User: A phenylalanine, the second of an adjacent pair, sits on a helix at the site in question. The target is a bacterial polymerase beta nucleotidyltransferase domain-containing protein, and the binder is a nanobody.

Target: MISDTEREAIIQCARKFGASRVYLFGSCTQKERGYHDIDIAVEGIPPHRFFKFYAEVMRQLNQPVDVIDLSEQNPLAQLVKERGIVIYG

Starting nanobody: QVQLQESGGGLVQAGGSLRLSCAASGNTSGINMMGWYRQAPGKEREFVAGIHRGAPTYADSVKGRFTISRDNAKNTVYLQMNSLKPEDTAVYYCAAKKRYGGGLYWGQGTQVTVSS

What surrounds that phenylalanine?

Model: That is target F51. The site also includes nonpolar side chains such as P47, F50, Y54 and M58, and the acids D69 and E72. Numbering is sequential along each chain, with no antibody scheme. Every structure and binding effect here is inferred by computation rather than measured.

User: How does H52Y, in the nanobody's CDR2, change affinity for the target?

Model: It is predicted to raise it. The starting nanobody has no reliable placement, whereas the tyrosine settles against target P47, F50, D69 and E72 and hydrogen-bonds to the acids. A ring tipped with a hydroxyl plausibly suits this partly nonpolar, partly acidic patch. This design becomes the parent sequence, on which further replacements are made.

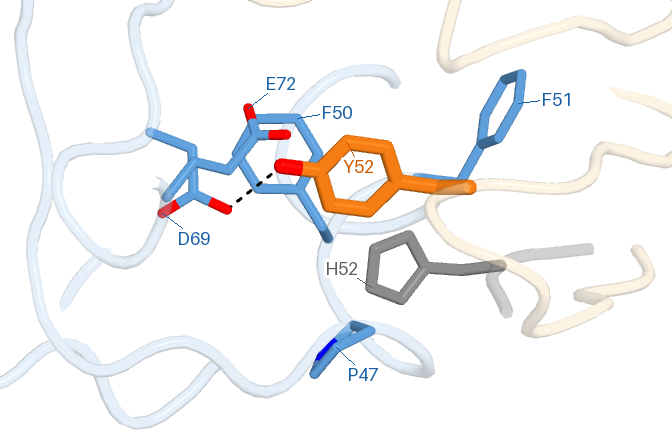
H52Y, with the old side chain in gray, the new one in orange, and target P47, F50, F51, D69 and E72 in blue. Here and below, any dashes link polar atoms that lie close in one sampled model; the description keeps to bonds found in a majority of the models.

User: Is the Y52L design worth pursuing for binding?

Model: No, it is expected to bind far worse. The tyrosine's contacts give way to an uncertain placement, perhaps because leucine offers neither a ring nor a hydrogen-bonding group. Y52 stays.

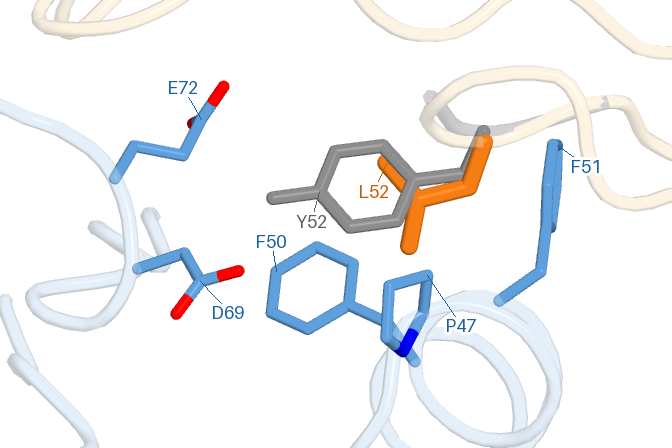
Y52L laid onto the earlier pose, beside target P47, F50, F51, D69 and E72.

User: Is complex formation favoured or disfavoured by G50R/Y52R?

Model: Strongly disfavoured in the prediction, so both are dropped. In the parent sequence, CDR2's G50 grazes target F51 while Y52 engages the acids; with the arginines, no dependable arrangement emerges. Crowding near F51, loss of the ring, or both could be responsible.

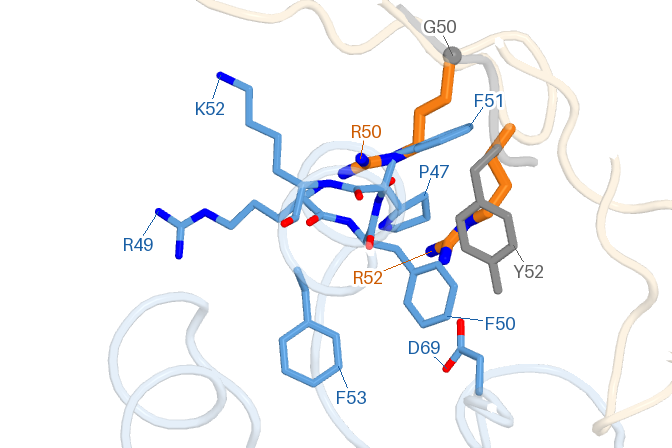
G50R/Y52R laid onto the earlier pose, near target residues including R49, F50, F51 and D69.

User: Should Y100T/G101R, in CDR3, be considered a gain-of-binding design?

Model: No, modelled binding is about the same. Threonine keeps the tyrosine's contact with target P75 but not N74. Arginine only brushes target V67 and I68, much as glycine brushes V67. New polar links elsewhere, including a salt bridge from binder R53 to target E72, bring no net gain, and the parent sequence stands.

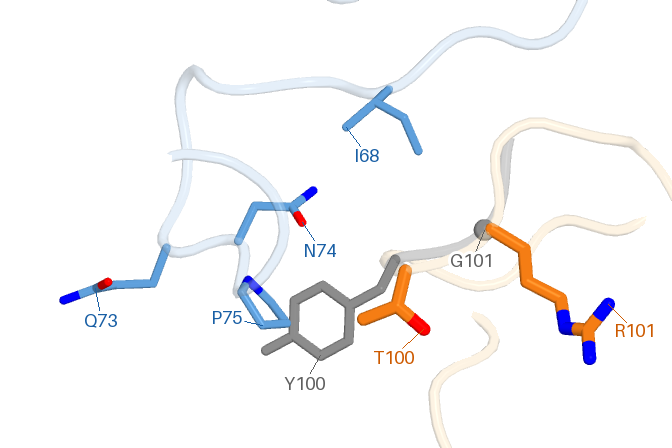
Y100T/G101R beside target I68, Q73, N74 and P75.

User: Say whether M33G, in CDR1, raises binding.

Model: It does, by prediction. Methionine lies against target F50 and F51, while glycine hardly reaches F51. However, binder Y52 now meets F51, binder R53 forms a salt bridge with target E72, and binder T57 meets target H48. Removing bulk may let CDR2 seat better, although binder Y37 leaves F51 and Y52 loses its hydrogen bond to E72. M33G joins the parent sequence.

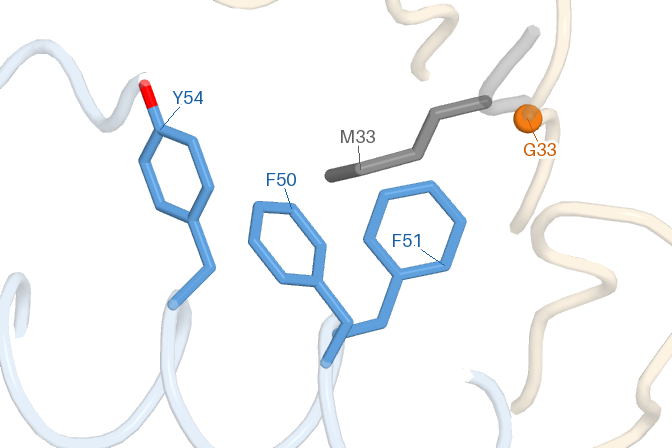
M33G beside target F50, F51 and Y54.

User: True or false: G101S makes the nanobody a weaker binder.

Model: False; its computed binding barely shifts. Serine, like glycine, only skims target V67 and I68. In the framework, Y37 gains a hydrogen bond to the target F51 backbone and E44 reaches target R59, without evident benefit. G101 stays.

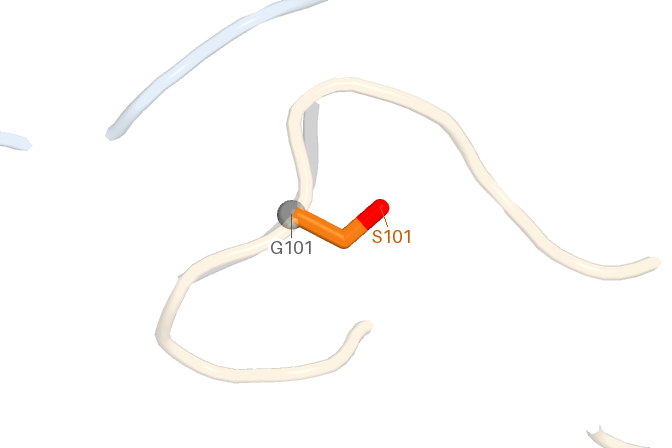
G101S, with no target residue near enough to draw.

User: How does A55Y, in CDR2, change affinity?

Model: It probably leaves predicted affinity unchanged. Alanine already rests against target P47 and H48, and the much larger tyrosine finds no further partner, while binder K97 loses contact with target F51. The parent sequence keeps alanine.

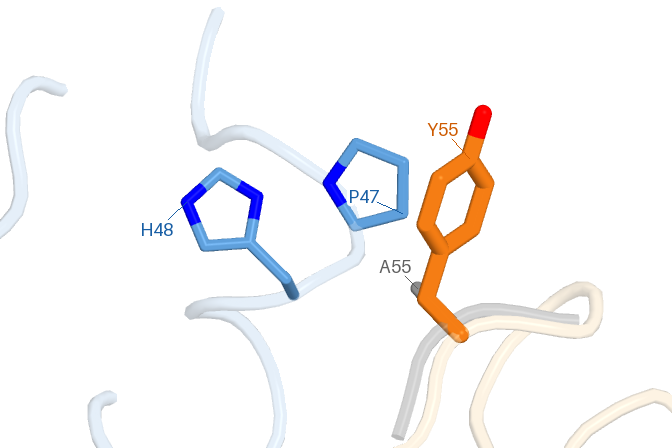
A55Y beside target P47 and H48.

User: Is the T57A/Y100S design worth pursuing for binding?

Model: Yes, it is predicted to bind better. In CDR2, alanine still touches target H48 but gives up threonine's hydrogen bond to that backbone and its contact with target K52. In CDR3, serine keeps target P75 and loses N74. Binder Y52 regains its hydrogen bond to target E72, and the Y37 and E44 contacts seen with G101S appear. Smaller side chains may ease the overall fit, but neither replacement can be credited alone. Both enter the parent sequence.

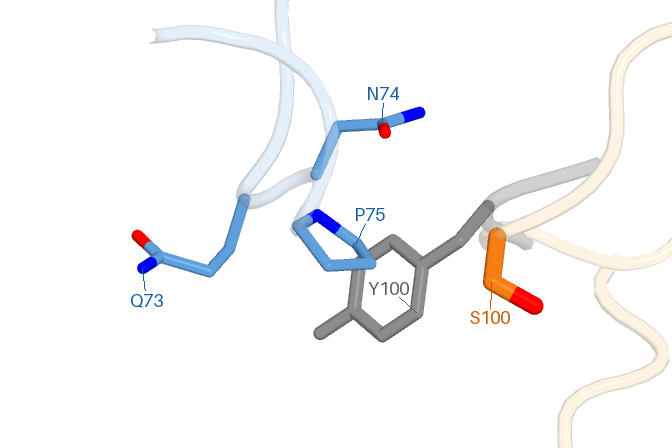
Y100S beside target Q73, N74 and P75.

User: Is complex formation favoured or disfavoured by G33Y?

Model: Heavily disfavoured, as modelled. Tyrosine presses on target F51, which glycine scarcely reaches, and binder K97 gains contacts, including a salt bridge to target D66. But binder Y37 loses target M58 and its bond to the F51 backbone, and binder E44 leaves target R59. Bulk here may prop the framework away from the helix. G33 stays.

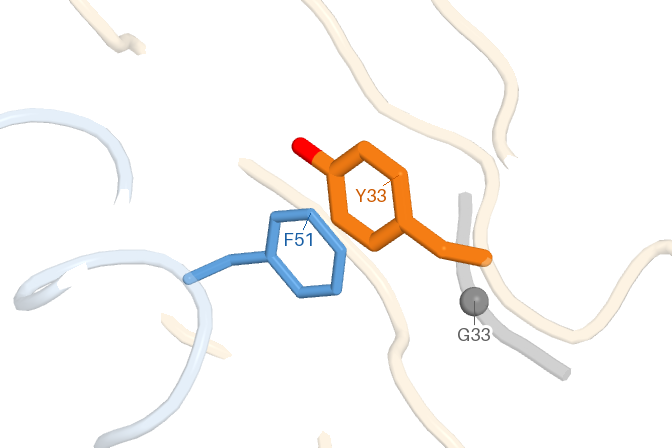
G33Y beside target F51.

User: Should Y52W be considered a gain-of-binding replacement?

Model: No, it is predicted to lose a great deal of binding. Tryptophan retains target P47, F50, F51 and D69 but lacks tyrosine's hydrogen bond to E72. The nanobody shifts, breaking the links from its N32, Y37 and E44 to target E72, F51 and R59, respectively. The larger ring seems to fit only at the expense of other contacts, so Y52 stays.

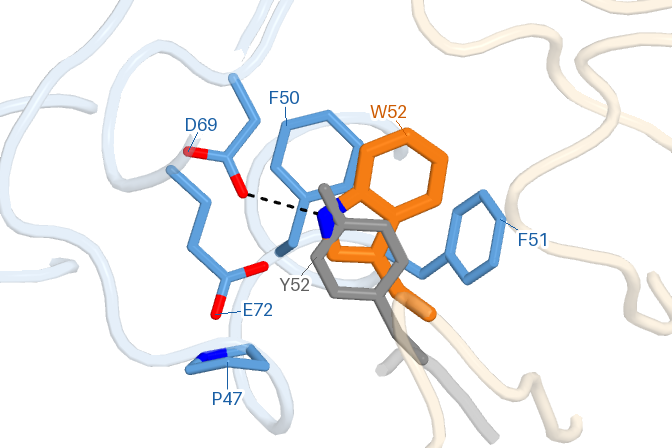
Y52W among target P47, F50, F51, D69 and E72.

User: Say whether M34L, in CDR1, raises binding.

Model: It doesn't; computed binding is flat. Either side chain makes only glancing contact with target F51, which may be why this nonpolar swap matters little. It is not carried forward.

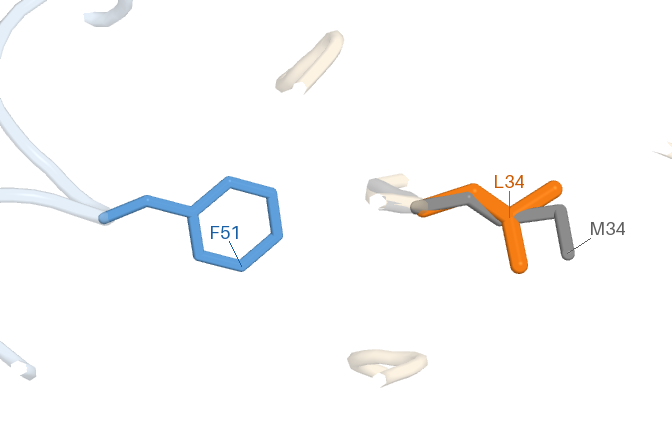
M34L beside target F51.

User: True or false: L104R, in CDR3, makes the nanobody a weaker binder.

Model: True, it is expected to become much weaker. Leucine nestles against target Y54 and M58, whereas arginine meets target P64 with the nanobody docked differently. A charged group is probably a poor match for the nonpolar patch that leucine covers. L104 stays.

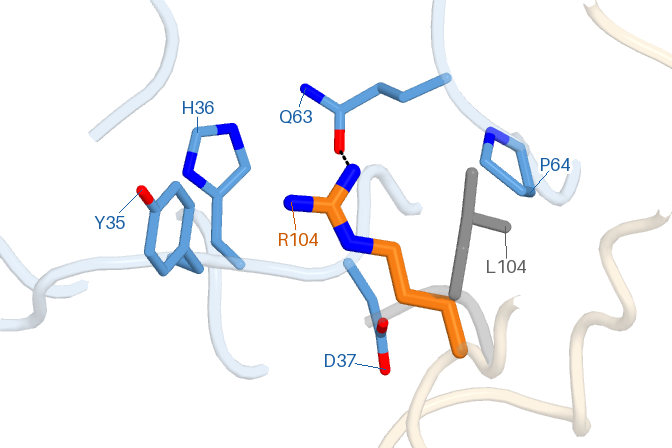
L104R with the old binder laid onto the new pose, near target Y35, H36, D37, Q63 and P64.

User: How does A57G change affinity?

Model: Hardly at all, the prediction suggests. Alanine's contact with target H48 fades to a graze, and the binder Y58 backbone loses its hydrogen bond to target K52. Binder K63 also moves away from that lysine, so reduced repulsion may offset the losses. The parent sequence keeps A57.

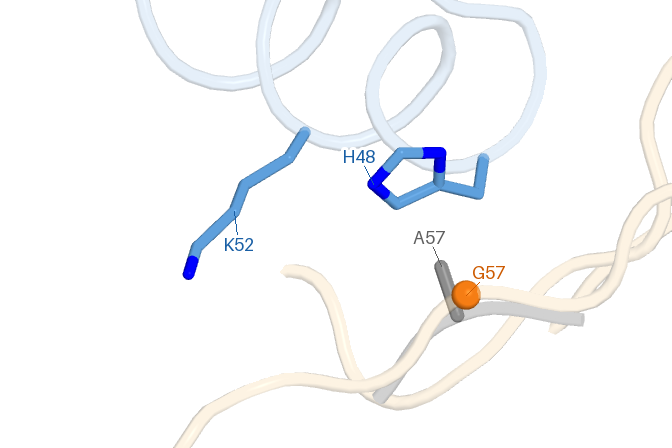
A57G beside target H48 and K52.

User: Is the S100F/G101P design worth pursuing?

Model: Not for binding, which is modelled as about the same. Phenylalanine adds target L76 to serine's contact with P75, while proline loses glycine's faint touch on target V67 and I68. Binder Y52 also loses its hydrogen bond to target E72. Gains and losses may cancel, and neither replacement is kept.

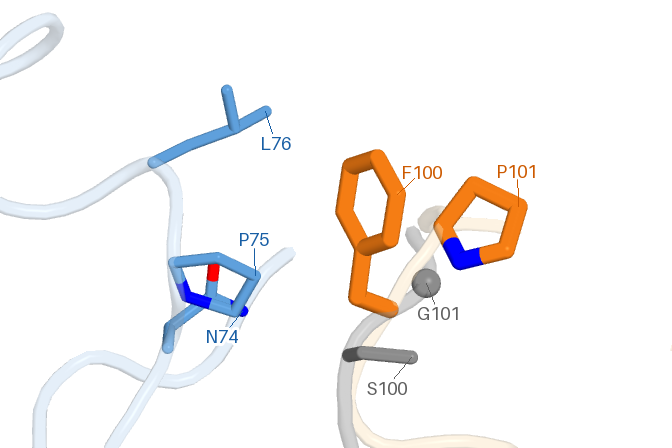
S100F/G101P beside target N74, P75 and L76.

User: Is complex formation favoured or disfavoured by Y58K, in CDR2?

Model: Neither; predicted formation is essentially unaffected. Both residues hydrogen-bond to target K52 through their backbone, which probably makes the side chain secondary. Y58 stays.

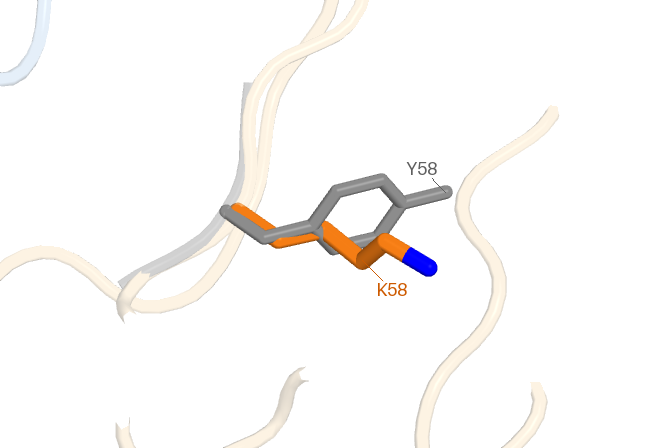
Y58K, with no target residue close enough to show.

User: Should Y52H/S100F be considered a gain-of-binding design?

Model: No, it shows a large computed loss. Histidine keeps tyrosine's neighbours and the hydrogen bond to target D69, but not that to E72; phenylalanine, like serine, touches target P75. Binder Y37, E44 and A57 lose links to target F51, R59 and H48, respectively. The earlier designs make histidine the likelier cause, though this pair does not isolate it. Both are dropped.

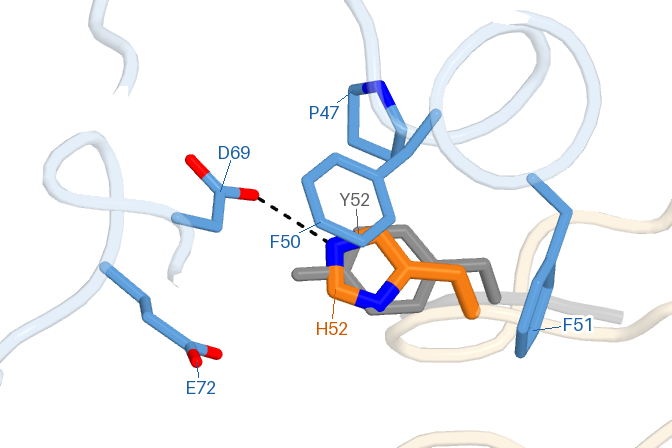
Y52H among target P47, F50, F51, D69 and E72.

User: Say whether L104A raises binding.

Model: It doesn't; it lowers predicted binding sharply. Leucine spans target Y54 and M58, but alanine only just reaches Y54. Taken with L104R, this suggests that the position needs both bulk and nonpolar character. The parent sequence keeps leucine.

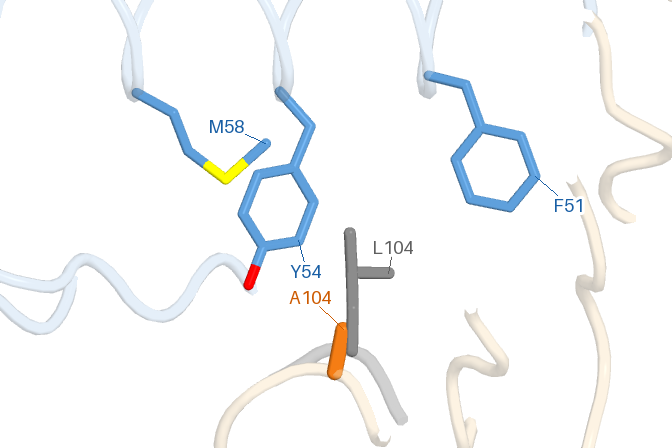
L104A beside target F51, Y54 and M58.

User: True or false: G33S/Y58W makes the nanobody a weaker binder.

Model: True, it is predicted to be weaker. Serine leans on target F51 more than glycine does, while tryptophan preserves the backbone bond to target K52. Binder R53 leaves target P47, and binder R99 loses its backbone bond to target N74. Crowding at position 33 would fit the methionine and tyrosine results, but a contribution from Y58W cannot be excluded. Neither is kept.

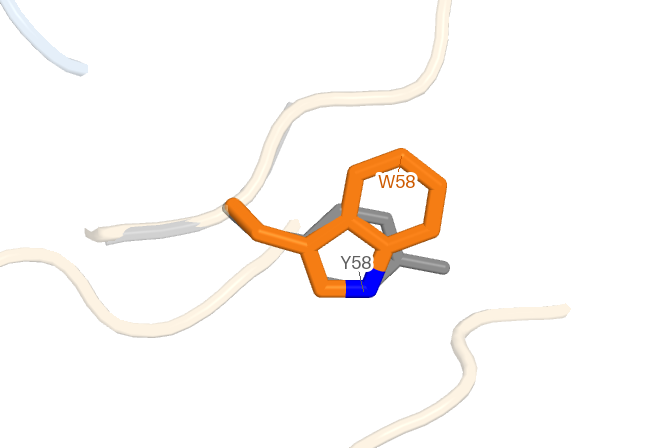
Y58W, with no target residue within drawing range.

User: Which design comes out best overall?

Model: The one carrying M33G/H52Y/T57A/Y100S. It is predicted to bind far better than the start, with a confidently modelled interface.

Its sequence: QVQLQESGGGLVQAGGSLRLSCAASGNTSGINGMGWYRQAPGKEREFVAGIYRGAPAYADSVKGRFTISRDNAKNTVYLQMNSLKPEDTAVYYCAAKKRSGGGLYWGQGTQVTVSS

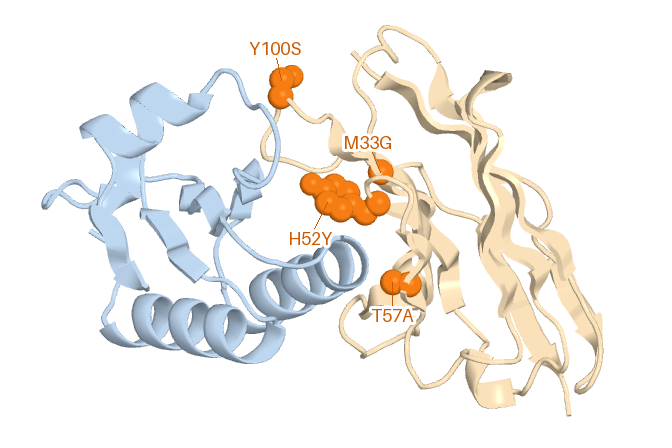
The whole final complex, with the target pale blue, the binder pale orange and the side chains that differ from the start as orange spheres.

User: What does this target want from a binder?

Model: The predictions favour tyrosine at binder position 52, lying against target P47, F50 and F51 and hydrogen-bonding to D69 and E72. Its overall fit seems to matter more than the E72 bond, which some designs lose without penalty. They also favour a sizeable nonpolar residue, leucine, at 104 against target Y54 and M58, and glycine at 33, apparently leaving room for F51. Alanine at 57 and serine at 100 are favoured as a pair.

Around these, the model has binder R53 forming salt bridges with target D69 and E72, and binder G102 pairing backbones with target V67. Framework Y37, F47 and W106 cover the target helix, and framework E44 pairs with target R59, though no replacement probes these supporting residues.

The predictions argue against exchanging binder Y52, adding bulk at 33, or shrinking or charging 104. The replacements at binder 34, 55 and 101, and lysine at 58, make little difference to expected binding.